# Editing a nanobody against a CoiA nuclease-like protein

The surface covered by this nanobody combined a largely hydrophobic patch of beta strands with surrounding loops that offered glutamine side chains and exposed backbone. It belonged to a competence protein CoiA nuclease-like domain-containing protein from Bacteroidota, and the sequence may represent just one domain. Nothing here was measured: all structures and binding outcomes were computed.

Target sequence: MKFALIEGKRTEATKGAKGSCPSCGSELIARCGELKVNHWAHKSIRKCDSWWEKETEWHRSWKAHYPNDWQEIVMSDEITGEKHIADVRTIHNLVIEFQHSHIKTQERISREKFYKNLIWIVDGTRLQRDYPRFLRSFESFRQVQEGVFIVDFPDEVFPKSWLKSTVPVVFDFHGFSANGHDEIKNTLWCLLPQQQKTQAVVIGLKRSAFVKITHNHEKLFITKNKPEQQQPLTSLTSSRNIQRRGPLIDYIEKRQSSNQHRTRKGKRK

Starting nanobody (VHH): QVQLQESGGGLVQPGGSLRLSCAASGTGFLSFLVGWYRQAPGKERELVASILSNGRASYAESVEGRFTISRDNVKNTLYLQMNSLKPEDTAMYYCRDFSKDSWGQGTQVTVSS

The two are predicted to dock like this:
Amino acid sequence: MKFALIEGKRTEATKGAKGSCPSCGSELIARCGELKVNHWAHKSIRKCDSWWEKETEWHRSWKAHYPNDWQEIVMSDEITGEKHIADVRTIHNLVIEFQHSHIKTQERISREKFYKNLIWIVDGTRLQRDYPRFLRSFESFRQVQEGVFIVDFPDEVFPKSWLKSTVPVVFDFHGFSANGHDEIKNTLWCLLPQQQKTQAVVIGLKRSAFVKITHNHEKLFITKNKPEQQQPLTSLTSSRNIQRRGPLIDYIEKRQSSNQHRTRKGKRK
Amino acid sequence: QVQLQESGGGLVQPGGSLRLSCAASGTGFLSFLVGWYRQAPGKERELVASILSNGRASYAESVEGRFTISRDNVKNTLYLQMNSLKPEDTAMYYCRDFSKDSWGQGTQVTVSS
Repeated sequence: MKFALIEGKRTEATKGAKGSCPSCGSELIARCGELKVNHWAHKSIRKCDSWWEKETEWHRSWKAHYPNDWQEIVMSDEITGEKHIADVRTIHNLVIEFQHSHIKTQERISREKFYKNLIWIVDGTRLQRDYPRFLRSFESFRQVQEGVFIVDFPDEVFPKSWLKSTVPVVFDFHGFSANGHDEIKNTLWCLLPQQQKTQAVVIGLKRSAFVKITHNHEKLFITKNKPEQQQPLTSLTSSRNIQRRGPLIDYIEKRQSSNQHRTRKGKRK
Repeated sequence: QVQLQESGGGLVQPGGSLRLSCAASGTGFLSFLVGWYRQAPGKERELVASILSNGRASYAESVEGRFTISRDNVKNTLYLQMNSLKPEDTAMYYCRDFSKDSWGQGTQVTVSS
């Protein structure tokens, strides 16, 4: 955990410090080493929040994009008295959960019901084969708009535990590798909720764009409540928003044009 | 399952206009990505236009500047305004919700003198 209560104040760990858990009230001790960021741990073995996973450098790097007042927020169900710690809750009541480890289907369902307005950020590199599988399937993605794709046979691309998510699931492949040039790896890949099994809508986002949207809006994708004006496209400069291709679009088209696919091995039809 | 119902097709002269509508029955039409396809006789179904929940639209090159896609997220209705119609626009037009396994039955558009 990043924060403990010391004299009622949310405080980061310093060497030799003690505090209390904001959720369960139990004693926390500071873990301050040279090789790892300072953090709080429960002094004794205790189930404070059964959904809370061990914090990693990946979790800390993600939390660092958000104000301290939005991090590690205790949420309660007033009917059941159930309490959990959200990794991030924005001022727009958007919950963002960072998932590094495997999640069981029942736990995912329960967390989605509890938080309601939730986005998952998933470590897409949990298994060595996860990114290679995604990359191989990427050649068969069909772009319908800039950064918006249709994925056939999404069970061949994504871990099964996420396919039936009722909220957006964002895969982070750790794009700051030694190469630094892998556009696919540098892109966040958002799997949208689907009511079907044969296709998925997948959206490529820059990390900076995701962070900016989640700071400013209740939802990842803004919904217009007004009908679009019905004008000839030649009178709308919005057609110019079909912009010159970005690096991601050019990369996708190059790969698609150079080749064929493996998608015929899907047997879902 | 959601049923989609297209309407507004018909016979028009070249240079004419039509407005297609697509209504979802039941629980509504709230998907992030929706669009229009068309299928001419003896040809494969092709994407004509698509629109996101935020109103951002994209068009096939063959219809850009002539067709306008729109959506009403309150009424859960998708529209296609077709202007300056050409004989090559003759096709069965289908609406699609990309998050659901659903197609409409289609509405025929015929452009002939």

Numbering runs sequentially along each chain and follows no antibody scheme. Each design was made from the best one so far, called the baseline, and compared with it. Edits are always in the binder.

## Design 1: L33->F

L33, in CDR1, rested against V144 and V201 on the target's strands. Computationally, the binder carrying L33->F bound far less favorably than the baseline.

No reliable pose emerged, so the new contacts were unknown. Phenylalanine keeps the hydrophobic character, but its broad, rigid ring may have been too large for the space beside the valines.

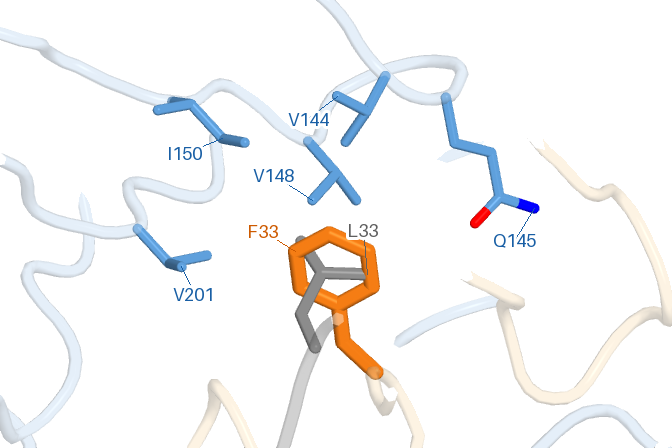
L33->F near target V144, I150 and V201, with the old side chain gray, the new one orange and target residues blue. In every panel, a dashed line is a polar contact in that particular model; the text counts only contacts that most of the models share.

## Design 2: G55->T

G55, in CDR2, had no consistent contact with the target. The predicted binding outcome for G55->T, relative to the baseline, was a large loss.

The complex could not be placed with confidence, and lost contacts cannot explain that. Glycine allows backbone angles that beta-branched threonine resists, so the edit may have distorted the CDR2 turn.

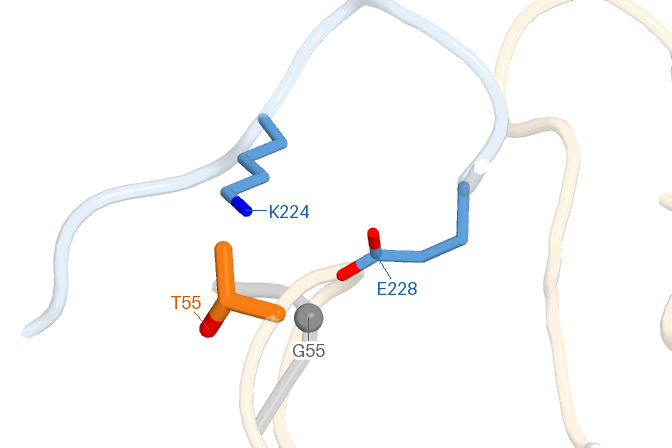
G55->T laid onto the baseline pose, near target K224 and E228.

## Design 3: L52->P + N54->R

In CDR2, L52 touched target Q145 and V148, while N54 lay against I222 and shared a backbone hydrogen bond with it. Edited by L52->P + N54->R, the binder was expected to bind much less strongly than the baseline.

No dependable pose was found. Proline restricts the backbone and arginine adds length and charge, so either might have upset the loop, but their effects could not be separated.

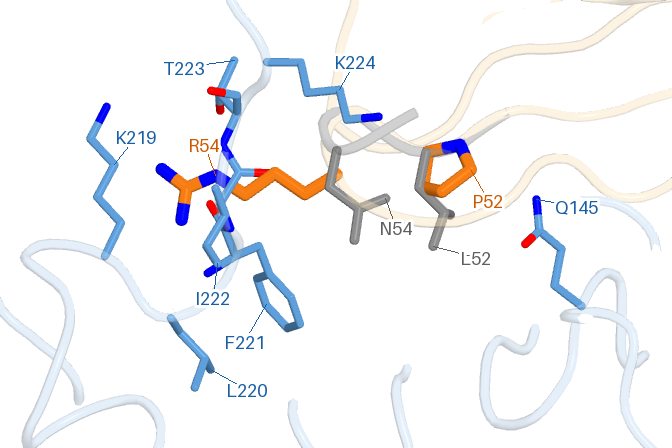
L52->P + N54->R laid onto the baseline pose, with target Q145, I222 and K224 among the residues drawn.

## Design 4: F32->Y + S99->L

F32, in CDR1, sat against the target's hydrophobic L192, I203 and F221. S99, in CDR3, made a backbone-to-backbone hydrogen bond with Q195. With F32->Y + S99->L, the modelled complex seemed more tightly bound, and this design became the baseline.

The pose shifted, with Y32 keeping the same partners. L99 preserved the backbone bond and also reached target L192, Q194 and V201. Covering that mostly nonpolar surface with leucine is a plausible source of the gain, although neither edit was tried alone.

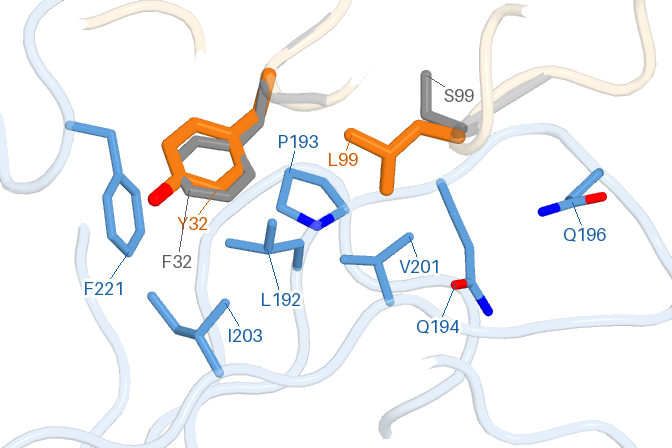
F32->Y + S99->L near target L192, Q194, V201, I203 and F221, with the old binder laid onto the new pose.

## Design 5: Y32->P

The newly installed Y32 lay against target L192, I203 and F221. Against the baseline, Y32->P was predicted to make a much poorer binder.

The nanobody adopted a different pose, with P32 meeting target R245 and I249. Phenylalanine and tyrosine had both covered the original hydrophobic cluster, which suggests that a large ring helped hold CDR1 there. Proline offers much less surface and may also have bent the loop.

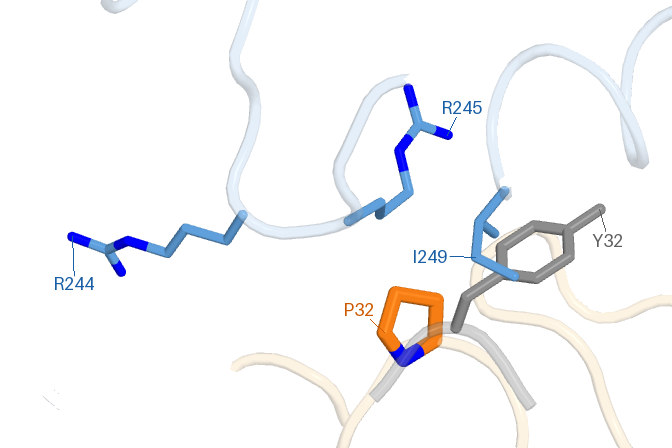
Y32->P near target R244, R245 and I249, with the old binder laid onto the new pose.

## Design 6: F98->Y

F98, in CDR3, leaned on target I150 and hydrogen-bonded to Q196 through its backbone. Introducing F98->Y was predicted to weaken binding sharply relative to the baseline.

The variant had no trustworthy pose. Tyrosine adds only a hydroxyl, but burying that group near I150 without a hydrogen-bond partner could be costly. The same exchange had been carried forward at position 32, so its effect apparently depended on the surroundings.

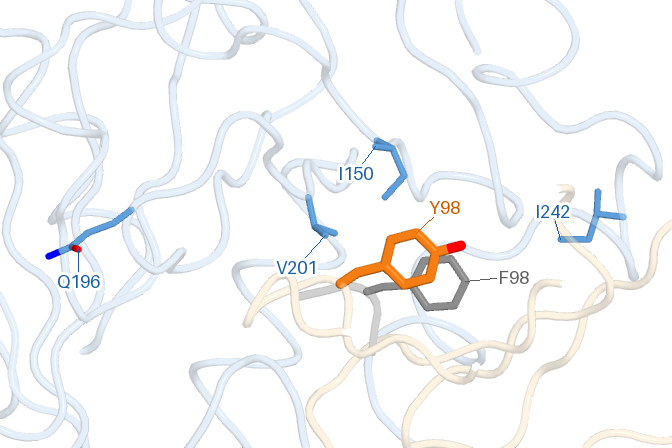
F98->Y near target I150, Q196 and V201.

## Design 7: L99->F

L99 contacted target L192, Q194 and V201, with its backbone bonded to Q195. In the computation, the binder carrying L99->F compared very unfavorably with the baseline.

Its placement on the target was uncertain. Since this site had accommodated both serine and leucine, the likeliest explanation is that the aromatic ring exceeded the available room.

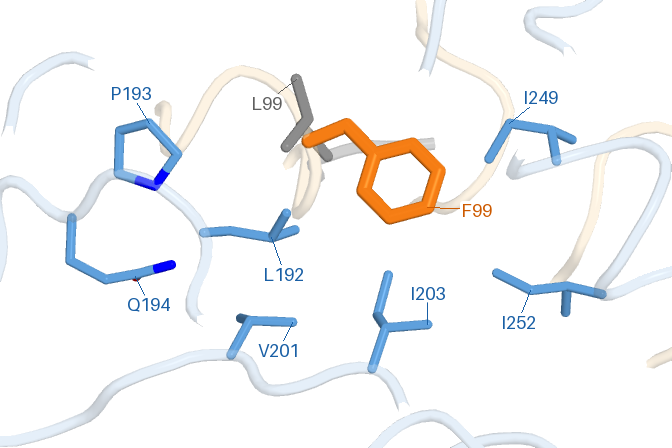
L99->F near target L192, P193, Q194 and V201.

## Design 8: S50->E + L99->I

S50, in CDR2, hydrogen-bonded to target Q145 through both its backbone and its side chain. L99 sat against L192, Q194 and V201 and bonded to the Q195 backbone. For S50->E + L99->I, the computed outcome was a heavy loss in binding against the baseline.

No convincing pose resulted. Glutamate may have crowded a compact polar contact, while isoleucine branches closer to the backbone than leucine and might fit differently. Either or both could have been responsible.

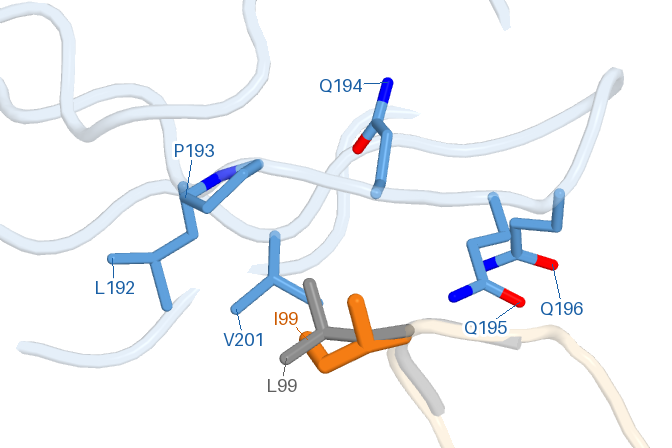
The L99->I edit laid onto the baseline pose, near target L192, Q194, Q195 and V201.

## Design 9: R96->L

R96, in CDR3, hydrogen-bonded to target Q199. Once edited by R96->L, the nanobody was expected to bind far less strongly than the baseline.

The model did not settle on a clear pose. Leucine is shorter and its side chain cannot donate a hydrogen bond, so losing the link to Q199 probably contributed.

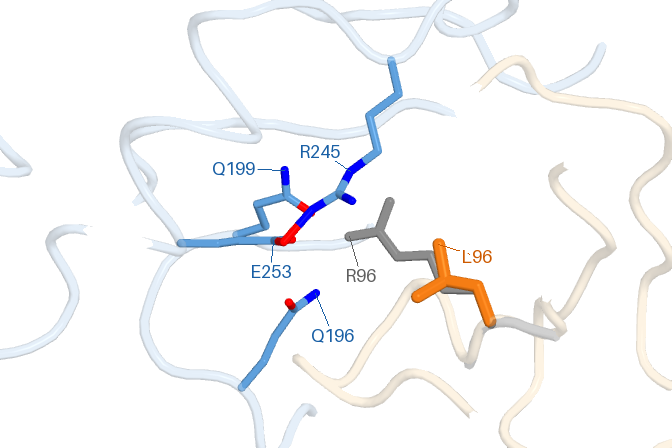
R96->L laid onto the baseline pose, near target Q196 and Q199.

## Design 10: S53->E

In the baseline pose, S53 of CDR2 hydrogen-bonded to the backbone of target I222 and touched T223. With S53->E, the predicted complex seemed much more loosely bound.

No pose could be assigned confidently. Serine had sat close to the target's main chain, where a longer, charged side chain might have struggled to fit and stay solvated.

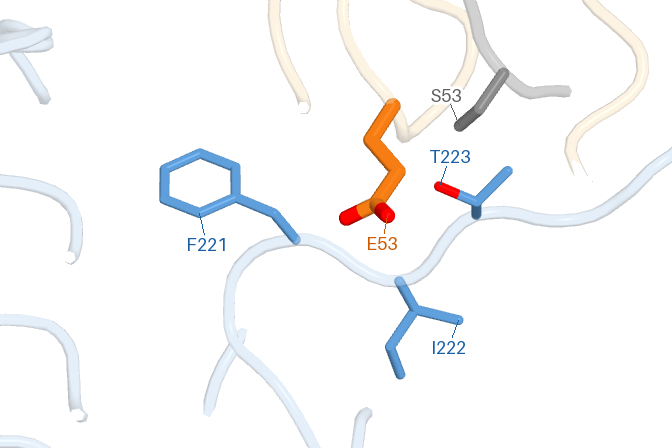
S53->E beside target F221, I222 and T223.

## Design 11: S58->R

S58, in CDR2, rested against target Q145. Compared with the baseline, S58->R was predicted to leave the nanobody a far poorer binder.

There was no reliable pose to inspect. Binder S50 and R56 had also engaged Q145 in the starting design, so a long arginine may have disturbed an already crowded polar site.

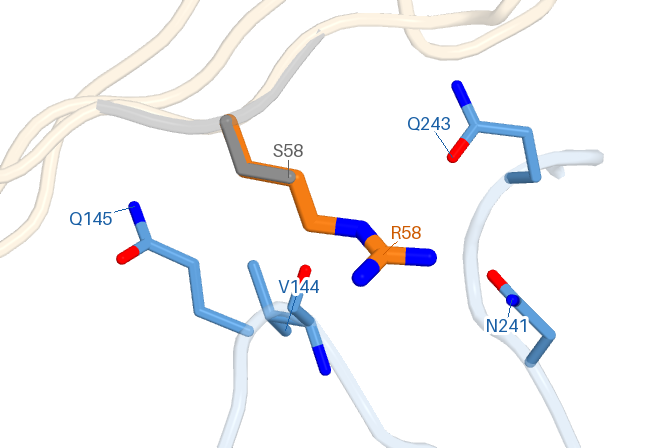
S58->R laid onto the baseline pose, near target V144 and Q145.

## Design 12: S53->R

S53 still bonded to the target's I222 backbone and lay against T223. When S53->R was introduced, predicted binding fell far below that of the baseline.

The pose was again unresolved. Both charges had now fared badly here, pointing to bulk or charge burial as a likelier problem than the sign of the charge.

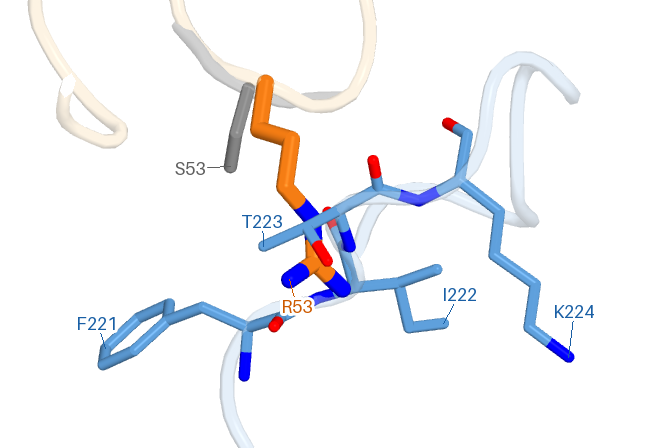
S53->R laid onto the baseline pose, near target I222, T223 and K224.

## Design 13: S53->A

The starting point was again S53, with its bond to the target's I222 backbone and its contact with T223. Computationally, the binder carrying S53->A bound more favorably than the baseline and replaced it, retaining Y32 and L99.

The pose shifted. A53 kept the T223 contact and formed a backbone-to-backbone hydrogen bond with K224, as serine had in the starting design. Binder S50 also gained a bond to the backbone of target V144. The hydroxyl was apparently dispensable, and a small methyl group may have let CDR2 settle more closely.

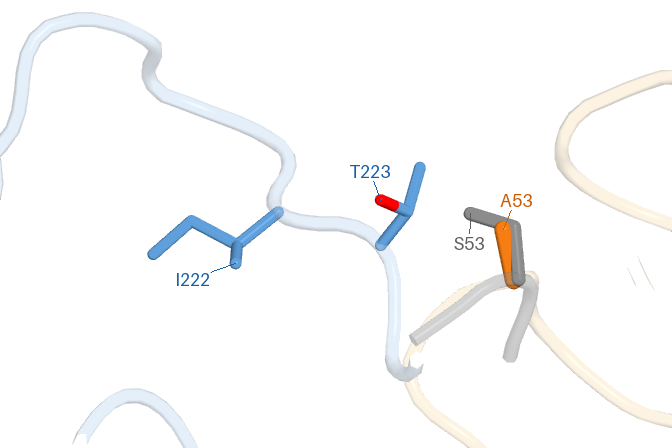
S53->A beside target I222 and T223.

## Design 14: K100->D

K100, in CDR3, lay along target Q195. The modelled binding outcome for K100->D was a large loss relative to the new baseline.

D100 only grazed Q195, the pose moved, and binder R56 lost its salt bridge to target E146. Aspartate lacks lysine's long aliphatic stem and reverses its charge. Either difference could have unseated CDR3, with effects reaching CDR2.

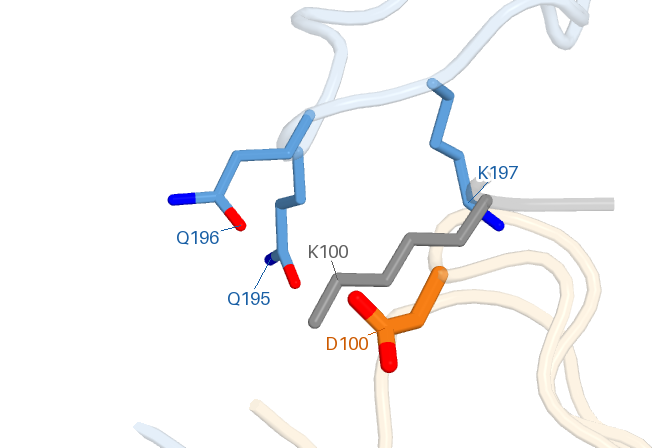
K100->D near target Q195, Q196 and K197.

## Design 15: F98->V

F98 still rested on target I150. Edited by F98->V, the binder was predicted to bind much less strongly than the baseline.

No credible pose was obtained. Valine is nonpolar but probably too short to replace the ring. Together with the tyrosine result, this suggested that the site needed both reach and a nonpolar tip.

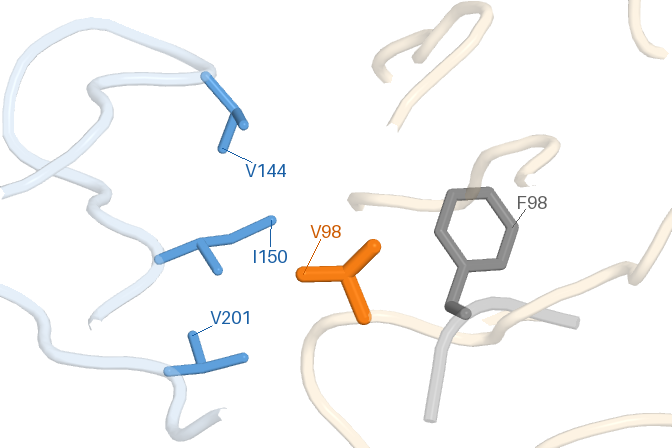
F98->V near target V144, I150 and V201.

## Design 16: A53->F

A53 touched target T223 and shared a backbone hydrogen bond with K224. With A53->F, the computed complex seemed more loosely bound, a clear but not drastic loss, and the baseline stood.

F53 met target F221 instead, and the pose shifted. Binder Y32 picked up P193, but L47 lost its contact with V144 and S50 lost its bond to that residue's backbone. The ring seemingly found a hydrophobic partner at the cost of displacing the binder, which may explain why it fared less badly than the charged residues.

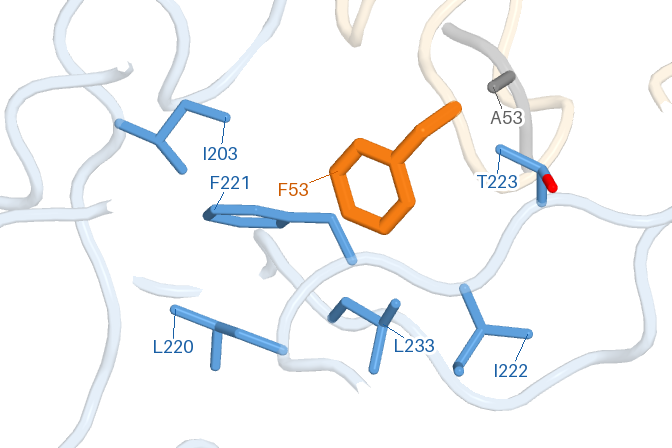
A53->F near target I203, F221, I222 and T223.

## What this target wants from a binder

The overall best was design 13, carrying F32->Y + S53->A + S99->L. It had a confidently modelled interface and was predicted to bind far better than the starting nanobody.

Final sequence: QVQLQESGGGLVQPGGSLRLSCAASGTGFLSYLVGWYRQAPGKERELVASILANGRASYAESVEGRFTISRDNVKNTLYLQMNSLKPEDTAMYYCRDFLKDSWGQGTQVTVSS

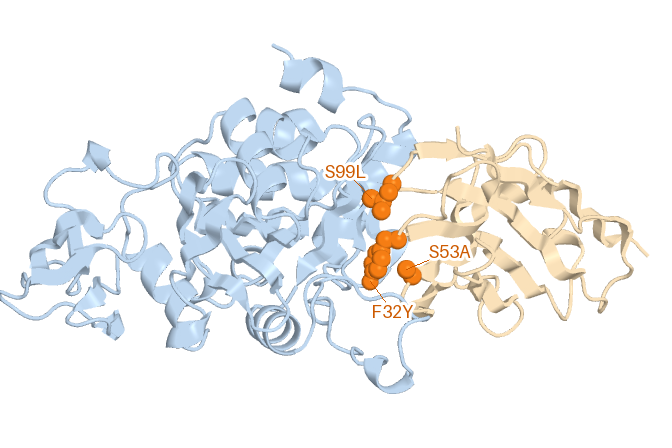
The whole final complex, with the target pale blue, the binder pale orange and the side chains that differ from the start as orange spheres.

The predictions favored closely fitted hydrophobic side chains over the target's strands. That meant an aromatic residue at binder position 32 against I203 and F221, leucine at 33 against V144 and V201, phenylalanine at 98 against I150, and leucine at 99 against L192 and V201. Framework L47, never edited, also covered V144.

Around that patch, they favored small residues near the target's loops and long polar ones where reach mattered. Alanine did best at binder position 53, beside T223 and the K224 backbone. Binder S50, R56 and S58 gathered around target Q145, with R56 also forming a salt bridge to E146. In CDR3, R96 bonded to Q199, K100 lay along Q195, and D101 met Q196 and T198.

The predictions argued against phenylalanine at 33 or 99, proline at 32, tyrosine or valine at 98, bulky or charged residues at 53, and arginine at 58. They also favored keeping R96, K100 and G55, even though the glycine had no steady target contact. Many of these losses came without a reliable pose, so the preferences are better supported than their structural explanations.